# A minibinder against Penicillium oxalicum xylanase B

The starting design is a 68-residue helical minibinder set against the GH11 domain of endo-1,4-beta-xylanase B from Penicillium oxalicum. It meets the target mainly through its second helix, the loop before that helix and its C-terminal tail. All structures and outcomes here are computed rather than measured.

Target sequence: AITSSQTGTNNGYYYSFWTNGAGSVSYSNGAAGQFSVNWANQGGGDFTCGKGWNPGKAQDISFSGTFTPNGNAYLSIYGWTTGPLVEYYILENFGSYNPGNGMTHVGTLTSDGSDYDIYKHTQVNQPSIVGTSTFDQYWSIRKNKRSSGTVTTANHFSAWASHGMNLGSHNYQILSVEGYQSSGSASMTVS

Starting binder sequence: EVRLTPEQRAAFVARMASAYDRNARADALRELMAEQGYDPEEVTTDERLEVLRANGLEPFEPMILGQR

Co-folded model of the target and the binder:
């Protein structure tokens, strides 16, 4: 089990585990595209983790597994680009809190059996893949939550682009579990 | 200015307790720093840490440290 931030390759998949260190999080790589995480975070504890690719691309991403948050957590296709520096989420499931509050709603799309709300938000002087930076986030939030399925990422990227929300050069792209001030567990497989 | 009034500190702590996502926490810190006279686009990590430490807000340091 891994308890401090790191990245690497496991079974041919890129993986990323990031924690802000304020809590208890344990990440484990499993067979093929499987990973698991257990967490008990309070007082601002935050983490993201998962398996996928580096670089990412517009591709169909299949996932399955169990997502069992107690409180605030996200299950998403999560990625970064540079030039522009963008953090993006295609949010497939979440726990007690829908993060769409507090962000600018820019539209909707229908993809992979559900409508999604599209949001944009600017992070100012926050952690990124290149250190503390100011950058935009692009979000698609699925209305019909699920813990298994296929994400046609090209649909999201195209919908974002139609609103002037363009991606740069892809950095990593993972099936991600993220949690904040919550507890829980997840066992997910990506392909 | 690095010191918060007791009222400002209490308001920030209460806001952080209800900030259910990273964006809300980042916004709270940005606004706190702006209220204290810093330019949010130019404030440094050291300046943010100095404000947190001067006011007993060390538990919130992880939100501004590290690399994703």
């Amino acid at each position: 089990a891994i308890t401090s931030s790191q990245t690497g390759t496991n079974n041919g998949y890129y993986y990323s585990f990031w924690t802000n260190g304020a809590g208890s999080v344990s990440y484990s790589n499993g067979a093929a595209g499987q990973f698991s995480v257990n967490w008990a975070n309070q007082g601002g504890g935050d983490f993201t983790c998962g398996k996928g690719w580096n670089p990412g691309k517009a591709q169909d991403i299949s996932f399955s597994g169990t997502f069992t948050p107690n409180g605030n957590a996200y299950l998403s296709i999560y990625g970064w680009t540079t030039g522009p520096l963008v953090e993006y989420y295609i949010l497939e499931n979440f726990g007690s809190y829908n993060p769409g509050n507090g962000m600018t709603h820019v539209g909707t799309l229908t993809s992979d059996g559900s409508d999604y709300d599209i949001y944009k938000h600017t992070q100012v002087n926050q952690p990124s893949i290149v250190g503390t930076s100011t950058f935009d986030q692009y979000w698609s939030i699925r209305k019909n939550k699920r813990s298994s399925g296929t994400v046609t990422t090209a649909n999201h990227f195209s919908a974002w682009a139609s609103h002037g929300m363009n991606l740069g050069s892809h950095n990593y792209q993972i099936l991600s579990v993220e949690g904040y001030q919550s507890s829980g567990s997840a066992s997910m497989t990506v392909s | 200015e690095v010191r918060l009034t007791p009222e400002q500190r209490a308001a920030f702590v209460a806001r952080m307790a209800s900030a259910y996502d990273r964006n809300a926490r980042a916004d709270a810190l940005r606004e706190l720093m702006a209220e204290q006279g810093y330019d949010p686009e130019e404030v440094t990590t050291d300046e943010r840490l100095e404000v947190l430490r001067a006011n007993g807000l060390e538990p919130f340091e992880p939100m501004i440290l590290g690399q994703r």

The binder's last residue, R68, lies against target W18, W80, P127 and S128. It forms salt bridges with target D46, E87 and E178 and a hydrogen bond to target Y78, while its backbone bonds to target S128 and Y172. From helix 2, binder R22 and R25 reach the same acidic cluster, and binder N23 hydrogen-bonds to target Q123 and Q137.

Every replacement is in the binder. Each trial is compared with the baseline, meaning the best design so far.

Trial 1. N23I/R68M puts hydrophobic side chains in place of the asparagine bonded to target Q123 and Q137 and the arginine paired with the acidic cluster. The variant ranks worse and is dropped. It has no reliable modelled placement. Lost polar contacts are a likely cause, though the replacements cannot be judged separately.

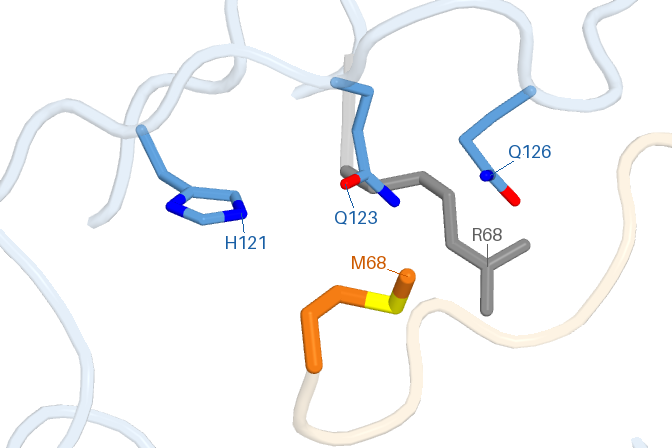
R68M near target H121, Q123 and Q126, with the old binder laid onto the new pose; the old side chain is gray, the new one orange and target residues blue. Dashes in these pictures mark polar contacts in a single prediction; the discussion ignores those that don't recur across predictions.

Trial 2. R48F replaces a helix 3 arginine that rests against target N125 and hydrogen-bonds to its backbone. The replacement is predicted to be highly beneficial and enters the baseline. F48 still lies against target N125. Elsewhere, binder D21, D27 and T45 gain hydrogen bonds to target Y74, H121 and N125 respectively, while binder P40 and P62 lose contacts. An uncharged, hydrophobic side chain may let the whole binder settle more favorably.

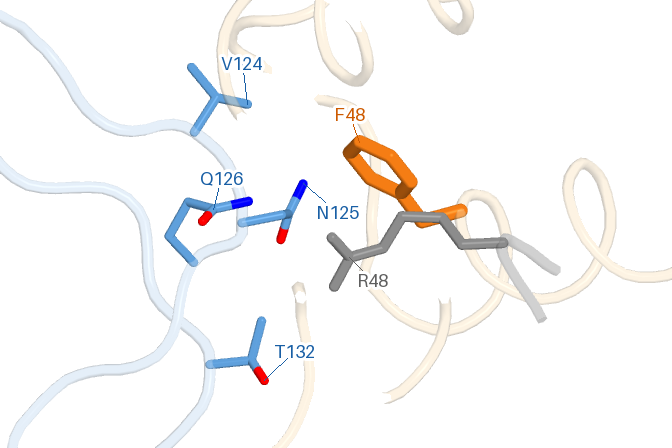
R48F with target V124, N125, Q126 and T132.

Trial 3. Y20P/Q67R alters two loop positions. Y20 touches target Y97 and bonds through its backbone to target N72; Q67 hydrogen-bonds to target W18 and I129 and lies against target I129 and G131. The pair ranks better and is carried forward. P20 keeps the tyrosine's contacts, and R67 keeps the hydrogen bonds while its packing shifts from target I129 to V130. Proline may stiffen its loop, but either replacement could account for the gain.

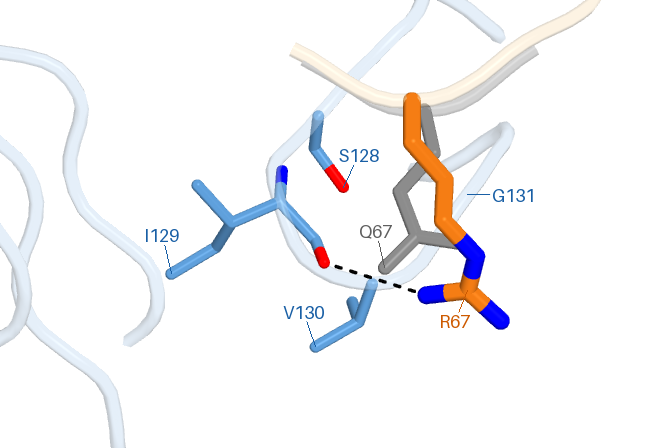
Q67R beside target S128, I129, V130 and G131.

Trial 4. E1M/A19L/F48M changes E1, which has no lasting target contact, A19, which grazes target Y180 and Q181, and F48, which rests on target N125. The result is expected to be a much weaker binder, so the baseline stands. Its position on the target is uncertain. Leucine might crowd target Y180 and Q181, although this trial does not isolate a cause.

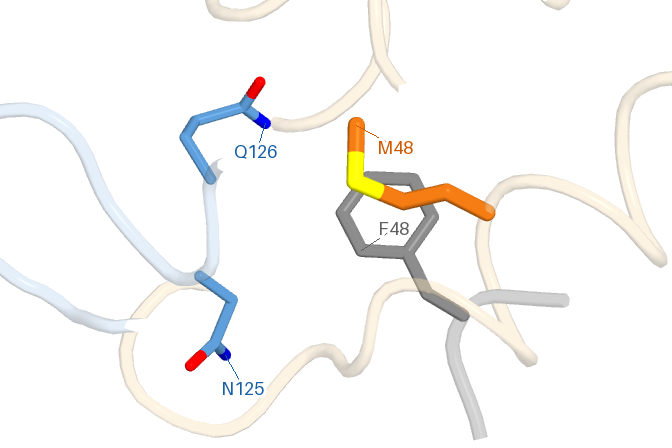
F48M with target N125 and Q126.

Trial 5. R67G removes a side chain that lies along target V130 and G131, at a position hydrogen-bonded to target W18 and I129. It is predicted to be neutral and is not adopted. G67 retains only the backbone bond to target W18. Binder R25 gains bonds to target Y180 and Q181, binder I64 meets target N125, and binder R30 loses its bond to target T122. Either the arginine's side chain adds little or the new contacts offset its loss.

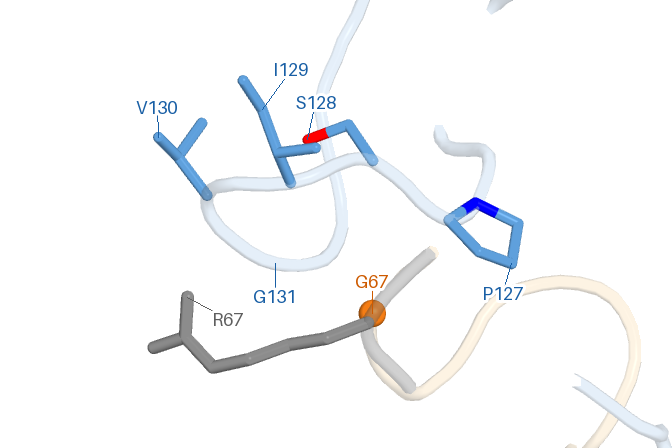
R67G alongside target residues P127 to G131.

Trial 6. P20V/R67S replaces the proline touching target N72 and Y97 and the arginine lying along target V130 and G131. This design ranks slightly worse and is set aside. V20 reproduces the proline's contacts, whereas S67 keeps just the backbone bond to target W18. New hydrogen bonds join binder R25 to target Y180 and binder G66 to target T132. Since glycine is tolerated at position 67, a looser loop at position 20 could explain the small cost, but serine may also contribute.

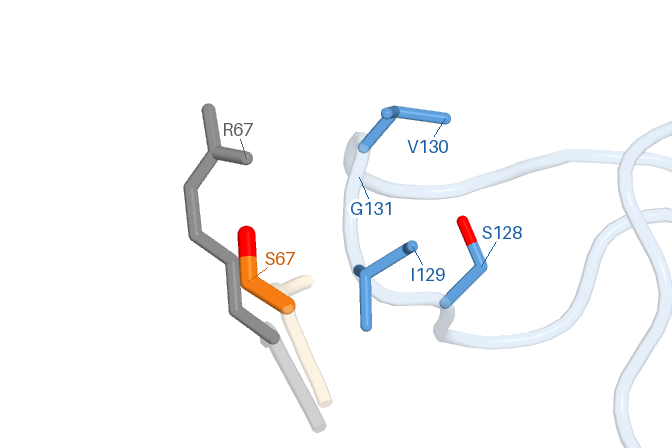
R67S with target S128, I129, V130 and G131.

Trial 7. N23K/T45G/F48N affects N23, which meets target H121, Q123 and Q137, along with T45 and F48, which touch target T132 and N125 respectively. The combination is predicted to be strongly deleterious and is discarded. No dependable bound arrangement emerges. Lysine may be too long for the asparagine's site, glycine may destabilize helix 3, and position 48 loses its hydrophobic character; their shares are unknown.

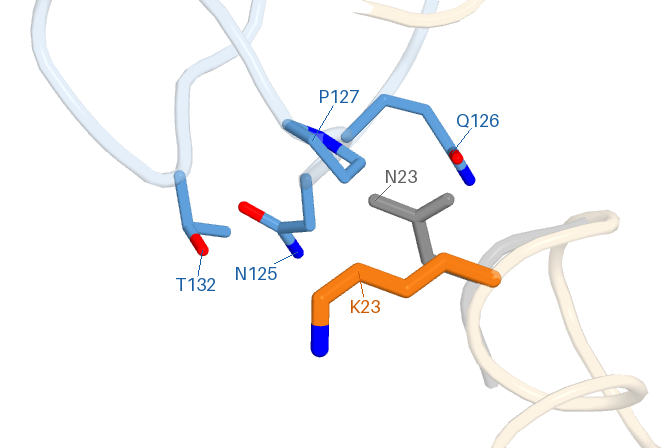
N23K near target N125, Q126, P127 and T132, with the old binder overlaid on the new pose.

Trial 8. S18E/F48M changes a helix 1 serine with no persistent target contact and the phenylalanine against target N125. The variant is expected to be a stronger binder and becomes the baseline. E18 also lacks a steady partner, while M48 touches target V124 as well as N125. Flexible methionine may fit this surface more closely, though an indirect effect of E18 is possible. The loss in trial 4 now looks more likely to involve E1M or A19L.

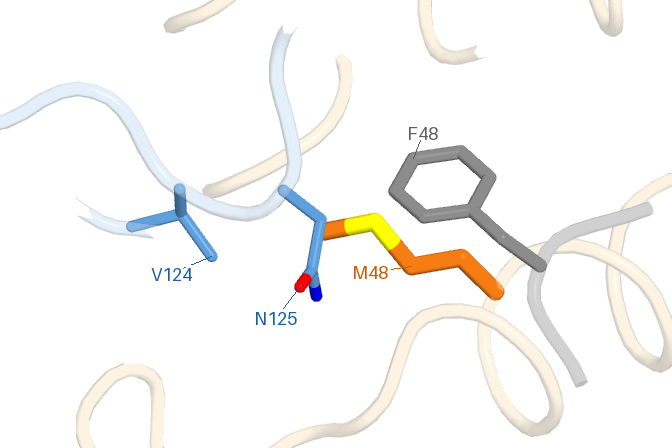
F48M beside target V124 and N125.

Trial 9. R67Q restores the original glutamine where arginine touches target V130 and bonds to target W18 and I129. The reversion ranks worse, and R67 stays. Q67 keeps those bonds and lies against target I129, V130 and G131. Binder R22 and R25 gain contacts, while binder R30 loses its bond to target T122. The contacts do not readily explain the result; given the neutral glycine, glutamine may carry a cost of its own.

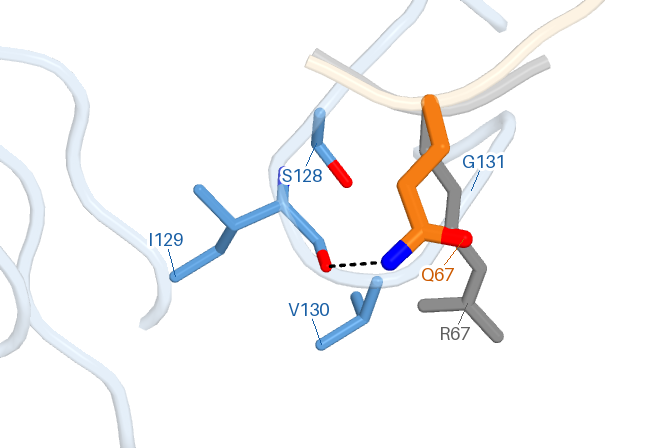
R67Q with target residues S128 to G131.

Trial 10. N23H/R68Y places rings where asparagine bonds to target Q123 and Q137 and arginine pairs with target D46, E87 and E178. Much weaker binding is predicted, and neither replacement is kept. The binder cannot be placed with confidence. As in trial 1, disturbing both polar networks is the probable reason.

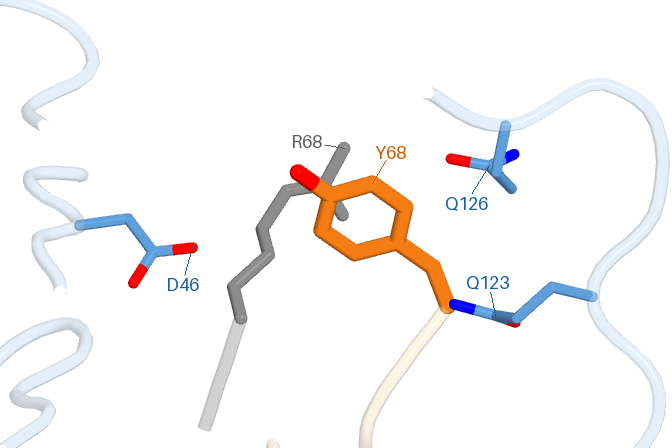
R68Y near target D46, Q123 and Q126, with the old binder superimposed on the new pose.

Trial 11. P20R/N23H/R67P changes the proline against target Y97, the asparagine bonded to target Q123 and Q137, and the arginine whose backbone bonds to target W18. The design ranks far worse, leaving the baseline unchanged. Its placement is too uncertain to assign contacts. Histidine may not fit the asparagine's site, or proline may distort the tail, but no single replacement can be blamed.

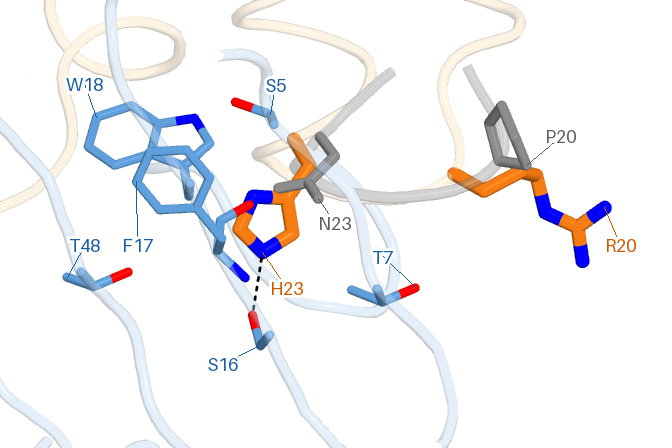
N23H and P20R with target S5, T7, S16, F17, W18 and T48, the old binder laid onto the new pose.

Trial 12. R68Y alone replaces the arginine that lies against target W18 and W80 and pairs with the acidic cluster. It is predicted to be strongly deleterious and is rejected. Y68 preserves the packing and the backbone bond to target S128, but loses the salt bridges and the bonds to target Y78 and Y172. Binder R22 switches from target E87 to D46, and binder D27 and R30 lose contacts. Filling the site is apparently not enough without arginine's charge and hydrogen bonding.

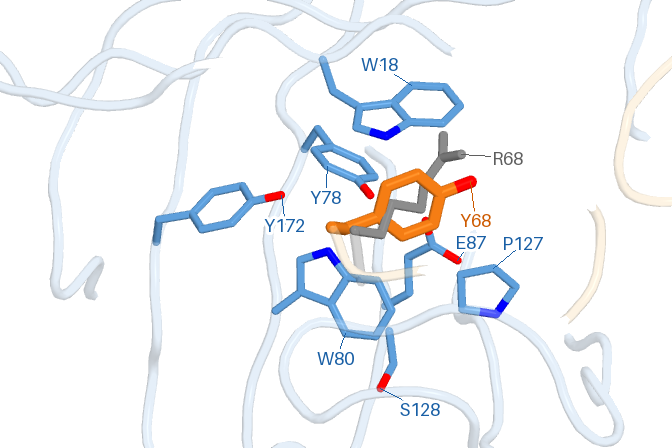
R68Y among target W18, Y78, W80, E87, P127, S128 and Y172.

Trial 13. E42K/F60Y/P62A alters one loop residue and two in helix 4, none in regular contact with the target. The set ranks slightly better and joins the baseline. The new residues make no steady contacts either. Binder R22 gains a salt bridge to target D46 and touches target Y180, but it also does so in trials 9 and 12, so the small gain remains unexplained.

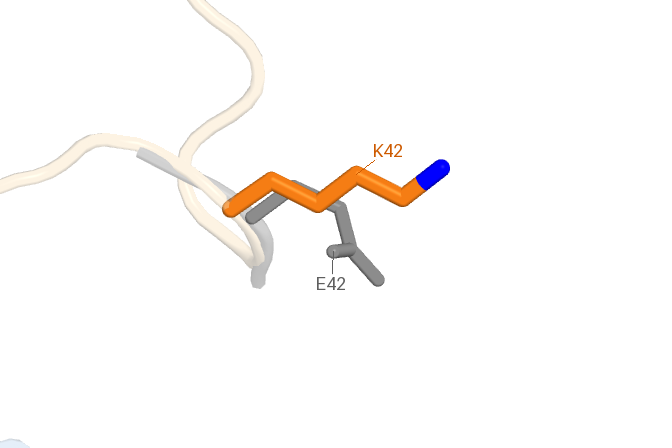
E42K, with no target residue near enough to draw.

Trial 14. G66S/R68L replaces a glycine bonded backbone to backbone with target T132 and the arginine in the acidic cluster. This variant is expected to be a far weaker binder and is not retained. Modelling yields no trustworthy complex. Leucine cannot form salt bridges, which probably matters in light of trial 12, and serine may also restrict the tail.

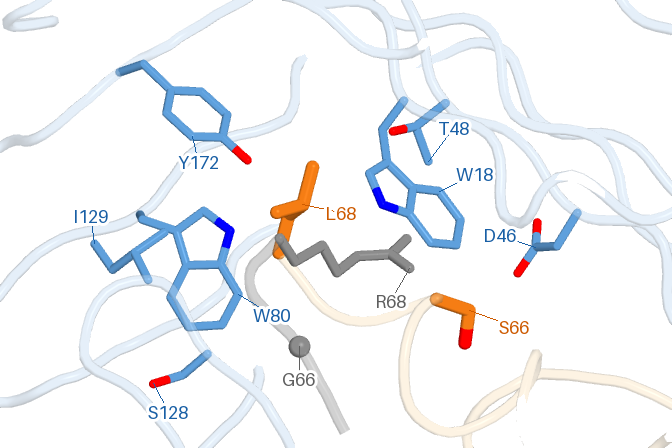
R68L and G66S with target W18, D46, T48, W80, S128, I129 and Y172.

The best design is that of trial 13, carrying S18E/Y20P/E42K/R48M/F60Y/P62A/Q67R. It ranks far better than the start, and its interface is predicted with confidence.

Final binder sequence: EVRLTPEQRAAFVARMAEAPDRNARADALRELMAEQGYDPEKVTTDEMLEVLRANGLEPYEAMILGRR

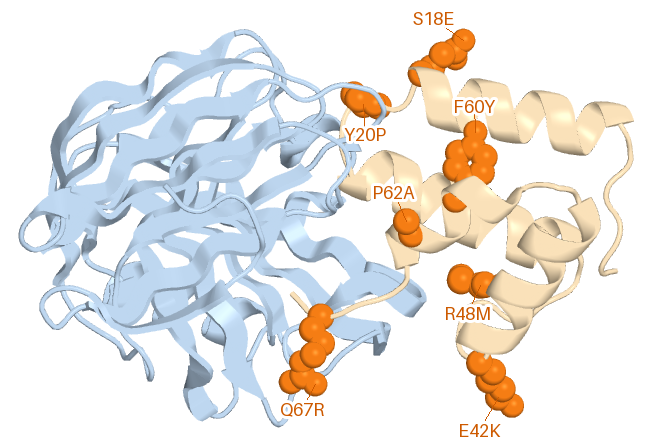
The final complex, with the target pale blue, the binder pale orange and side chains that differ from the start as orange spheres.

The predictions favor a binder that brings arginine to target D46, E87 and E178. Binder R68 is the best-supported anchor, and R22 shares those partners. They also favor keeping the small, polar binder N23 against target Q123 and Q137, although it is only ever replaced alongside other residues. Binder position 48 does best with a hydrophobic side chain, phenylalanine or methionine, beside target N125. Proline suits binder position 20 next to target Y97, and position 67 accepts arginine or glycine more readily than glutamine. The main things to avoid are an uncharged residue at binder position 68, even one that packs well, and, less certainly, larger or hydrophobic residues at position 23.